Q: The target is the Peptidase M20 domain-containing protein C757.05c from Schizosaccharomyces pombe.

Target sequence: GPLNFGYLSWGQHSILEQDSVQLISHQSLLPAGDNLISLHKSLVEIESLGGNEVNVSDFLKSYLESKGLTVELQRVSSNPTVRDNVYAYLGSQRNTKVVLTSHIDTVNPFLPYYIEGDKIHGRGSCDAKSSVAAQIFAMLELMSEGKVQEGDLSLLFVVGEEIDGIGMKTVANKLNADWEVAIFGEPTENKLGVGHKGNFRFDVYAHGKACHSGYPQEGFSAIEFLLRQCVKLMDTDLPKSKLLGPSTINIGTIEGGAAANILAAEAKAEVFIRVAEDIETIRDIAEDLFDTEHSEIKVIQYSPPQYLDYDIPGMDTVVLAYATDIPYLSDRKMKIYLFGPGSIREAHGPNEYVTFSQLFEGLNGYKRMVMYNLR

Starting minibinder: DEVEITVTYNGETYTYQYATPRKSIYFILILLYRIARRGAKEVTITVTSEDPEALELLAEAIKAALELLGYKSVEITVEGNKVTITAKEGLPSPEELKKAIREALELIEKLEKE

Folding the sequences together gives this model.
């Protein structure tokens, strides 16, 4: 459970200095020294909006070296700013059985660190610096307990997950480290992610021939064509996944035409399919319906569904609605897990937070997952 | 009624499940088009359902599609709630494949209206 906040052991006025409800913990209401909470605070206080991650990378290098780890900074880019992934391990063995990995960038805008009751607020406090801190302390605790040695466990922290994925893409192409198990950190409410649906997003541009609506035989309605094809799409039952559930089709926008008495010369739809199974056949359907003499298709996003490992006894599972960096490593022969503190529902919003108990439960979860996979 | 479809070609097997068999025909036919376009010489499709009307509809649609796609030998075996369709000697041209699938869809739309 969470630290017993030391209200009773703090008989001093500093607890009451600002009538602060944020100060409800045992002893120091912000624990002093080097511990999970102080590391989390340091990470959240370092701004690392996507594209501007260098300060958090440099902090992590120094911090992890101070703990006796070998640390490599992997240069992802130098222009307009330096962006480095951080890879850390014991000794000289760069290939490890297990890697714990999370991203170190955050979404916009920056939100300051503060504590309110049992909640730790700040941009990235949940997504994903909670996982970063918990993963680091999982490794440090396992090291101090004598449970991991050189070749067992490494840490990998990447830039750019929230914007361009370039950090993990660079890992996949150029880090040249091998792992048997990867444990990715994202907010899963400390449950094992079983997978997430894929994303197939495309625009359709339909073309017709304008004419007076009273003489439709002299033209071709782009709107009528587009509507009929969209109905055919929506009426197609797509395969479902036992784990991920059904695929879903959303015609998000539809527009076209000039006036009621004129057959539409142009029409457009924006379509988003959340893919549970067989994105290739779904794409073929979209092309058959929309890549015709009367229309064309422009693919905006095309990522297949991701299935994950969830075989750790006693841990709850969840199906995730959001995408991750995992697909960049999905072609490797390894087990892939997804697990981390906090809820995605709050993570990208204006009130991002993680709770103390979620952080400590996350730490214990990572230790369990590592030990299960080292056995 | 749920339908399970298993497709085997080129030594690999794929399994699909559909909640609405009649609405899944379009997907299945496009899948068969992809398989034929990849040059599969032999395809085995197994349809499993507790709905005998769905089995009959899907089996006939699949058989007709495979024949239009250029498979020279298409055999159906029925065992209870399972129908197996095996197609051999296929290597149709890409243009003929696209035409064939559209003709099969039109035929199925006519059948569904009855």
């Amino acid at each position: 459970g969470p630290l017993n906040f030391g209200y009773l052991s703090w008989g001093q006025h500093s607890i009451l200095e600002q009538d602060s409800v944020q100060l409800i913990s045992h002893q120091s209401l912000l624990p002093a020294g080097d511990n999970l909470i102080s590391l989390h605070k340091s990470l959240v206080e370092i701004e690392s909006l996507g594209g501007n991650e260098v300060n958090v990378s440099d902090f992590l290098k120094s911090y992890l070296e101070s703990k006796g780890l070998t640390v490599e900074l992997q240069r992802v880019s130098s222009n307009p700013t330096v962006r480095d992934n951080v890879y850390a391990y014991l000794g000289s063995q760069r290939n490890t059985k297990v890697v714990l990995t999370s991203h170190i960038d955050t979404v916009n805008p920056f939100l300051p660190y503060y504590i309110e009751g049992d909640k730790i607020h700040g941009r990235g406090s949940c997504d994903a610096k909670s996982s970063v801190a918990a993963q680091i302390f999982a490794m440090l605790e396992l090291m101090s307990e004598g449970k991991v040695q050189e070749g067992d466990l490494s840490l990998l922290f990447v830039v750019g997950e929230e914007i361009d994925g370039i950090g993990m893409k660079t890992v996949a192409n150029k880090l040249n480290a091998d792992w048997e198990v990867a444990i990715f950190g994202e907010p899963t409410e400390n449950k094992l992610g079983v997978g997430h649906k894929g994303n197939f997003r495309f625009d359709v541009y339909a073309h017709g021939k304008a004419c007076h609506s009273g003489y439709p035989q002299e033209g071709f309605s782009a709107i009528e064509f587009l509507l009929r094809q969209c109905v055919k799409l929506m009426d197609t039952d797509l395969p479902k996944s036992k784990l991920l559930g059904p695929s879903t089709i959303n015609i998000g926008t539809i527009e076209g035409g000039a006036a009621a008495n004129i057959l539409a010369a142009e029409a457009k739809a924006e379509v988003f399919i959340r893919v549970a199974e067989d994105i290739e056949t779904i794409r073929d359907i979209a092309e058959d319906l929309f890549d015709t003499e009367h229309s064309e298709i422009k693919v905006i996003q095309y990522s297949p569904p991701q299935y994950l490992d969830y075989d750790i006894p006693g841990m709850d599972t969840v199906v995730l609605a959001y995408a991750t960096d995992i697909p960049y490593l999905s072609d490797r022969k390894m087990k892939i897990y997804l697990f981390g503190p906090g809820s995605i529902r709050e993570a990208h919003g204006p009130n991002e937070y993680v709770t103390f108990s979620q952080l400590f439960e996350g730490l214990n979860g990572y230790k369990r997952m590592v030990m299960y996979n080292l056995r | 009624d749920e339908v399970e479809i298993t497709v085997t070609y080129n030594g690999e097997t794929y399994t699909y499940q559909y909640a609405t068999p009649r609405k899944s025909i379009y997907f299945i036919l496009i899948l068969l088009y992809r398989i034929a376009r990849r040059g599969a010489k032999e395809v085995t499709i197994t349809v499993t359902s507790e709905d005998p009307e769905a089995l009959e509809l899907l089996a006939e649609a699949i058989k007709a599609a495979l024949e239009l796609l250029g498979y020279k030998s298409v055999e159906i075996t029925v065992e209870g709630n399972k129908v197996t369709i095996t197609a051999k000697e296929g290597l149709p041209s890409p243009e003929e494949l696209k035409k064939a699938i559209r003709e099969a869809l039109e035929l199925i739309e006519k059948l569904e209206k009855e």

A: None of these binders has been made or assayed, so every structure and outcome is a prediction.

Q: What does Y16V do to the starting binder?

A: It underperforms in silico, so Tyr16 stays in the binder's second strand. Neither version can be placed reliably on the target, leaving no contacts to explain the difference.

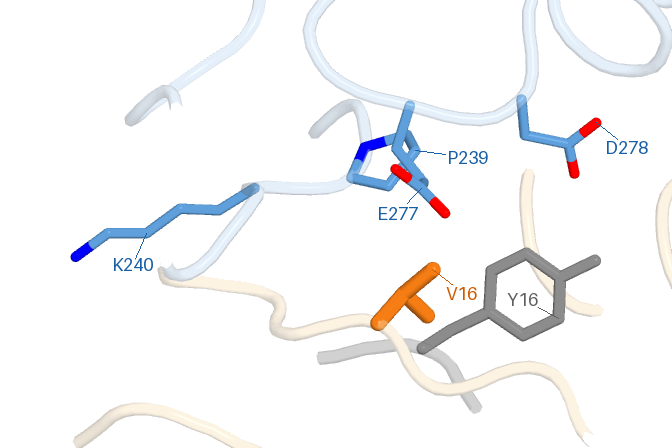
Y16V, with the old side chain gray, the new one orange, and target Pro239, Lys240, Glu277 and Asp278 blue. Each close-up shows one of several predicted models, with close polar atoms joined by dashes; the discussion ignores those that don't recur across predictions.

Q: How does I101L fare?

A: It brings a predicted gain and becomes the best design so far. The binder now docks in a credible position. Leu101, in its third helix, only grazes target Asp288, so the benefit may be indirect, perhaps through the binder's own packing.

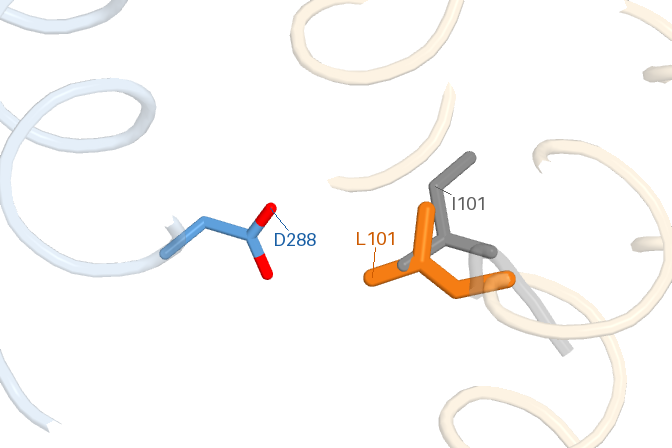
I101L, shown with target Asp288.

Q: With Leu101 in place, what about R34H?

A: The predicted loss is large. Arg34, in the binder's first helix, forms salt bridges with target Glu280 and Asp284 and a hydrogen bond to Thr281. With histidine, the docking becomes uncertain. A shorter, mostly neutral side chain probably serves this acidic patch poorly.

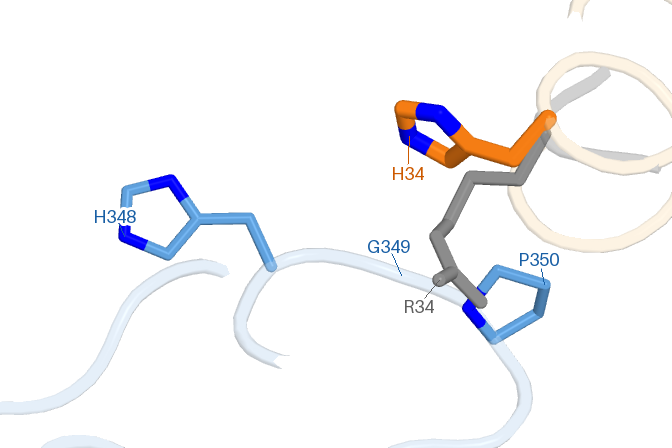
R34H, with the old binder laid onto the new pose and target His348, Gly349 and Pro350 drawn.

Q: And K23M?

A: This mutant underperforms badly in silico. Lys23, also in the binder's first helix, makes a backbone-to-backbone hydrogen bond with target Asp237, while the mutant has no dependable placement. Methionine could make the same bond, so the missing positive charge may be what matters.

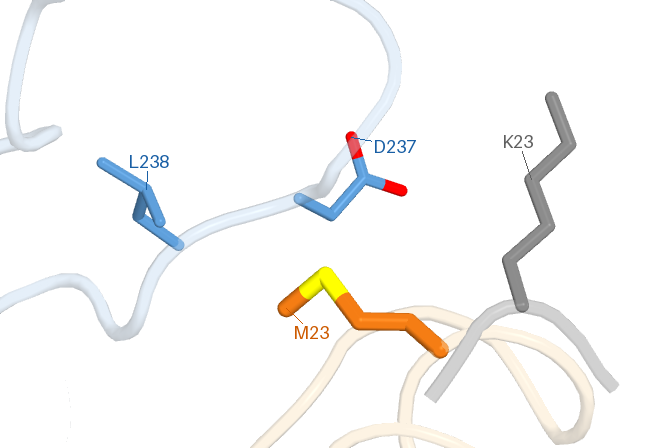
K23M, with the old binder superimposed on the new pose, beside target Asp237 and Leu238.

Q: What happens with S24A?

A: It causes a large predicted loss. Binder Ser24 only brushes target Asp237, yet removing its hydroxyl leaves the complex poorly defined. So light a contact doesn't explain the result.

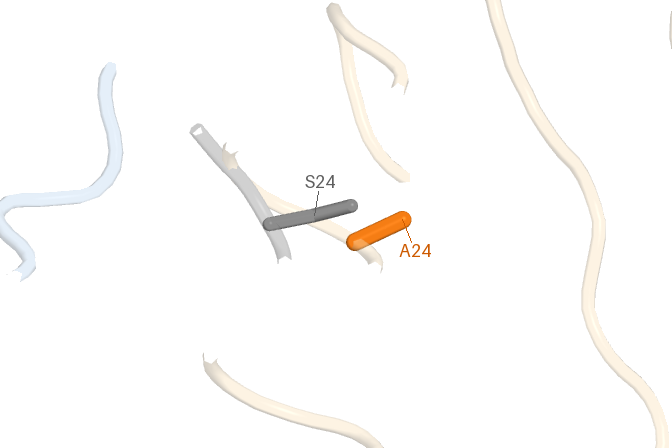
S24A, with the old binder laid onto the new pose and no target residue near enough to draw.

Q: How about K23L?

A: It underperforms the best design so far by a wide margin in silico. The arrangement that bonds Lys23's backbone to target Asp237 gives way to an unreliable one. Leucine, like methionine, is hydrophobic and uncharged, which again suggests that this acidic neighborhood prefers lysine.

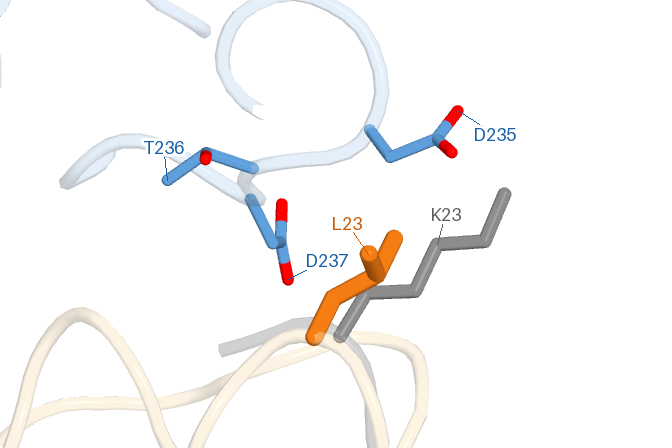
K23L, alongside target Asp235, Thr236 and Asp237.

Q: What comes of F27Y?

A: A steep predicted loss follows. Phe27, in the binder's first helix, nestles against target Leu238, Pro239, Asp278, Thr281 and Ile285, whereas the tyrosine mutant finds no convincing fit. This largely nonpolar site may lack the room or a well-placed partner for a hydroxyl.

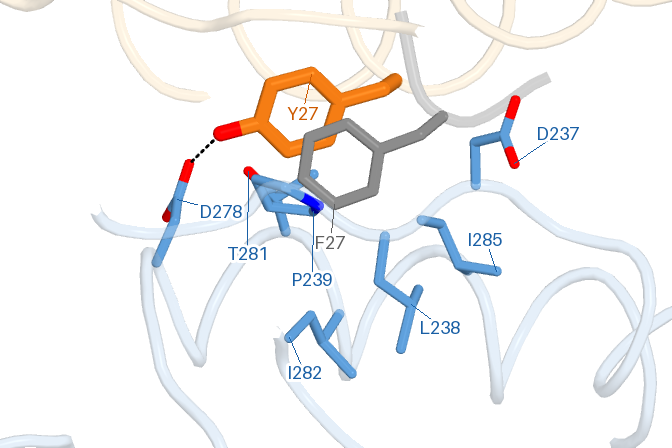
F27Y, among target residues including Leu238, Pro239, Asp278, Thr281 and Ile285.

Q: What is the effect of A19D?

A: The mutant outperforms in silico, and the change is kept. This binder loop position retains its backbone hydrogen bond to target Asp237 and adds packing and a salt bridge with Lys240, apparently outweighing repulsion from Asp237.

Other shifts may contribute. Binder Lys23 now meets target Asp235, and binder Arg34 trades packing on Asp284 for a salt bridge with Asp278. Binder Gln17 leaves target Lys242.

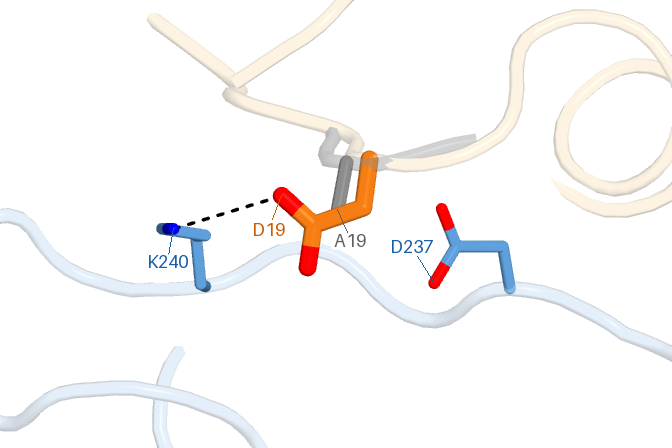
A19D, with target Asp237 and Lys240.

Q: Building on Leu101 and Asp19, how does L105N do?

A: It ties in silico, so Leu105 stays in the binder's third helix. Leucine just skims target Asp288, while asparagine hydrogen-bonds to Lys232 and Asp288. Losses elsewhere, including binder Arg34's salt bridge with target Glu280, may cancel that benefit.

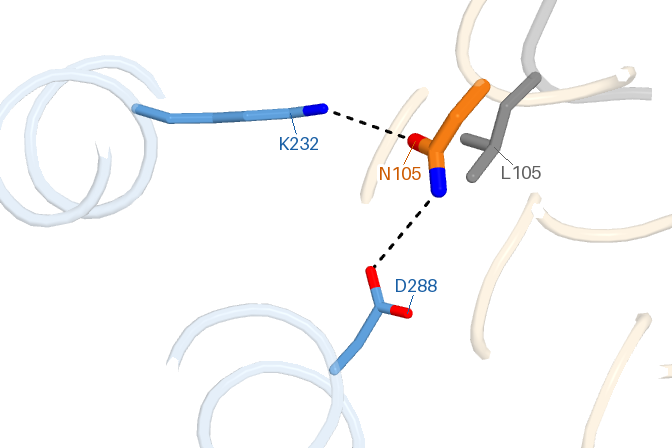
L105N, beside target Lys232 and Asp288.

Q: And R34S?

A: That is a predicted loss. Serine hydrogen-bonds to target Asp284 but gives up arginine's salt bridges with Asp278 and Glu280 and its bond to Thr281. Binder Arg38 also loses its pairing with target Glu280. As with histidine, reach and positive charge seem to be lacking.

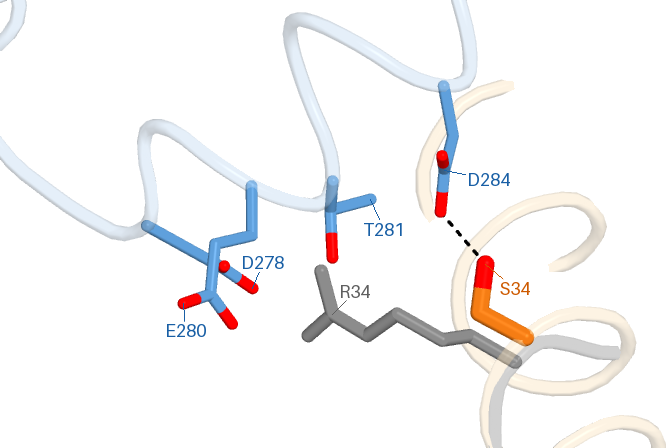
R34S, with target Asp278, Glu280, Thr281 and Asp284.

Q: How does Y18F compare?

A: It outperforms the best design so far in silico and takes its place. Either ring, on the binder's second strand, lies against target Asp237, Leu238 and Pro239. Elsewhere, binder Arg34 regains packing on target Asp284 and loses its bridge to Asp278, and binder Phe27 slips off target Leu238. The contacts offer no clear cause, though a less polar ring may be easier to bury.

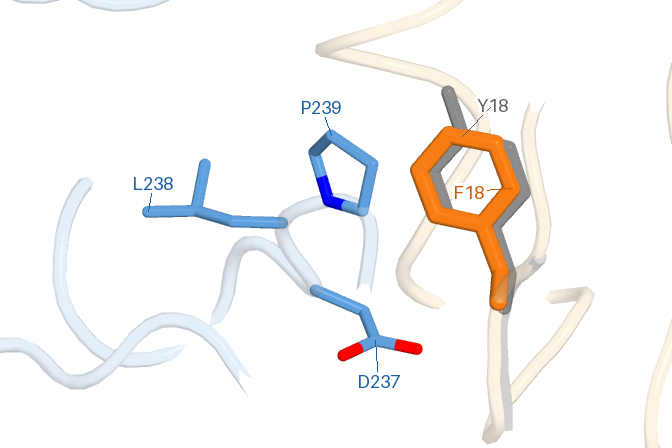
Y18F, next to target Asp237, Leu238 and Pro239.

Q: What about F18R at that same position?

A: It produces a large predicted loss, so Phe18 remains. The ring's packing on target Asp237, Leu238 and Pro239 is replaced by no trustworthy binding mode. Despite the nearby aspartate, a flexible, charged side chain probably suits the leucine and proline poorly.

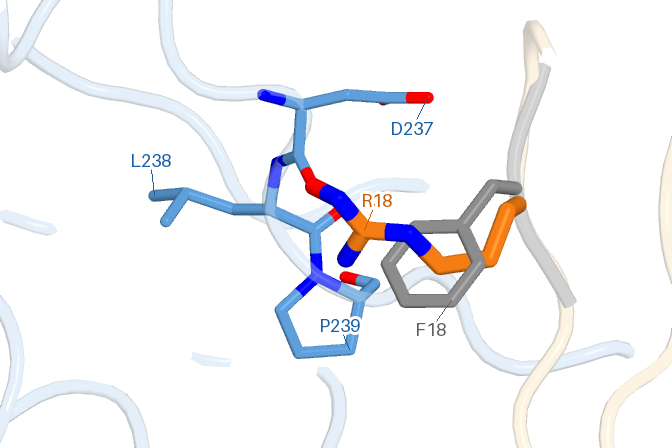
F18R, shown with target Asp237, Leu238 and Pro239.

Q: Where does R34K land?

A: It comes out about level in silico, and the binder keeps Arg34. Arginine bridges to target Glu280 and Asp284, lysine to Asp278 and Glu280, and both hydrogen-bond to Thr281. Set beside histidine and serine, this suggests that a long, positive side chain matters more than its exact partners.

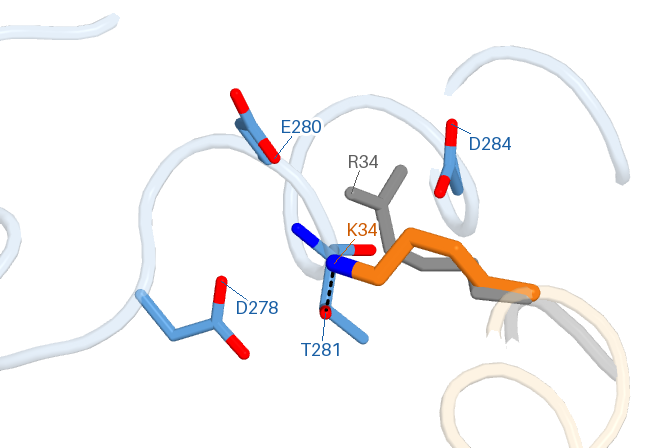
R34K, among target Asp278, Glu280, Thr281 and Asp284.

Q: What does E2Q do?

A: The predicted effect is neutral, and the change is not kept. Glu2, in a binder loop, forms a salt bridge with target Lys240, which glutamine hardly reaches. Binder Gln17 also stops packing on that lysine. The bridge appears dispensable, perhaps because binder Asp19 pairs with the same residue.

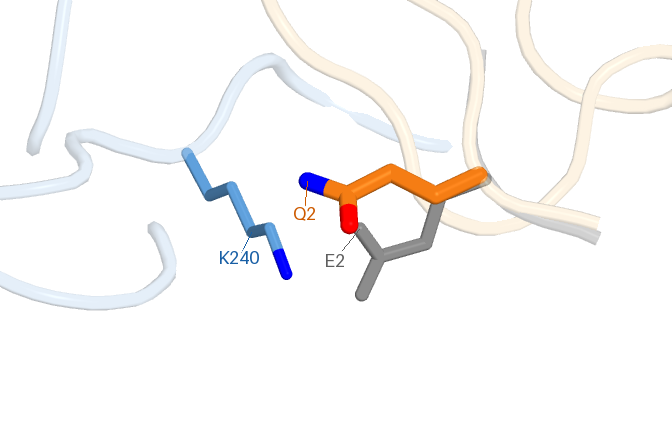
E2Q, with target Lys240.

Q: Which design is best overall?

A: The one carrying I101L, A19D and Y18F. It far outperforms the start in silico, and its interface is predicted with confidence.

Its sequence: DEVEITVTYNGETYTYQFDTPRKSIYFILILLYRIARRGAKEVTITVTSEDPEALELLAEAIKAALELLGYKSVEITVEGNKVTITAKEGLPSPEELKKALREALELIEKLEKE

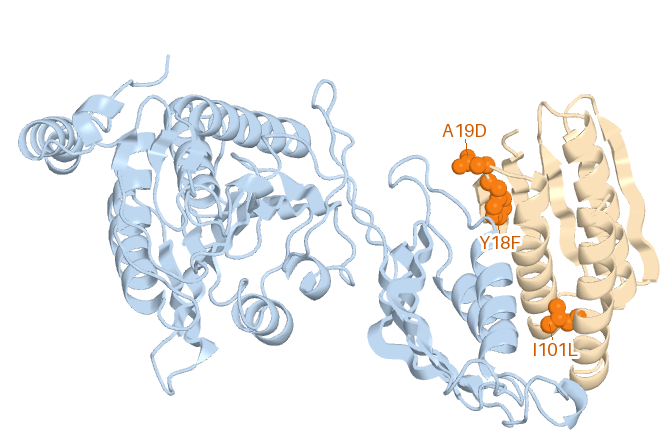
The whole final complex, with the target pale blue, the binder pale orange, and the side chains from I101L, A19D and Y18F as orange spheres.

Q: What does this target want from a binder?

A: The predictions favor a nonpolar center bordered by complementary charges. Binder Phe18 and Phe27 cover the area around target Pro239, and both positions prefer phenylalanine to tyrosine. Binder Tyr16, favored over valine, joins them and hydrogen-bonds to target Asp278. Binder Tyr26 and Ile30, never varied, rest against target Ile285.

Around that center, the predictions favor arginine or lysine at binder position 34 for the acidic patch around target Glu280, aspartate at 19 for target Lys240, and lysine at 23 near target Asp235 and Asp237. Binder Arg37 and Arg102, also unvaried, pair with target Asp284 and Asp288, while backbone hydrogen bonds hold target Asp237 and Lys240. The binder's Ser24 and Leu101 are preferred despite making little contact.

The changes to avoid in the binder are a hydroxyl on either central phenylalanine, arginine at 18, hydrophobic replacements at 23, alanine at 24, and shorter, uncharged side chains at 34. Extra hydrogen bonds from position 105 bring no predicted gain.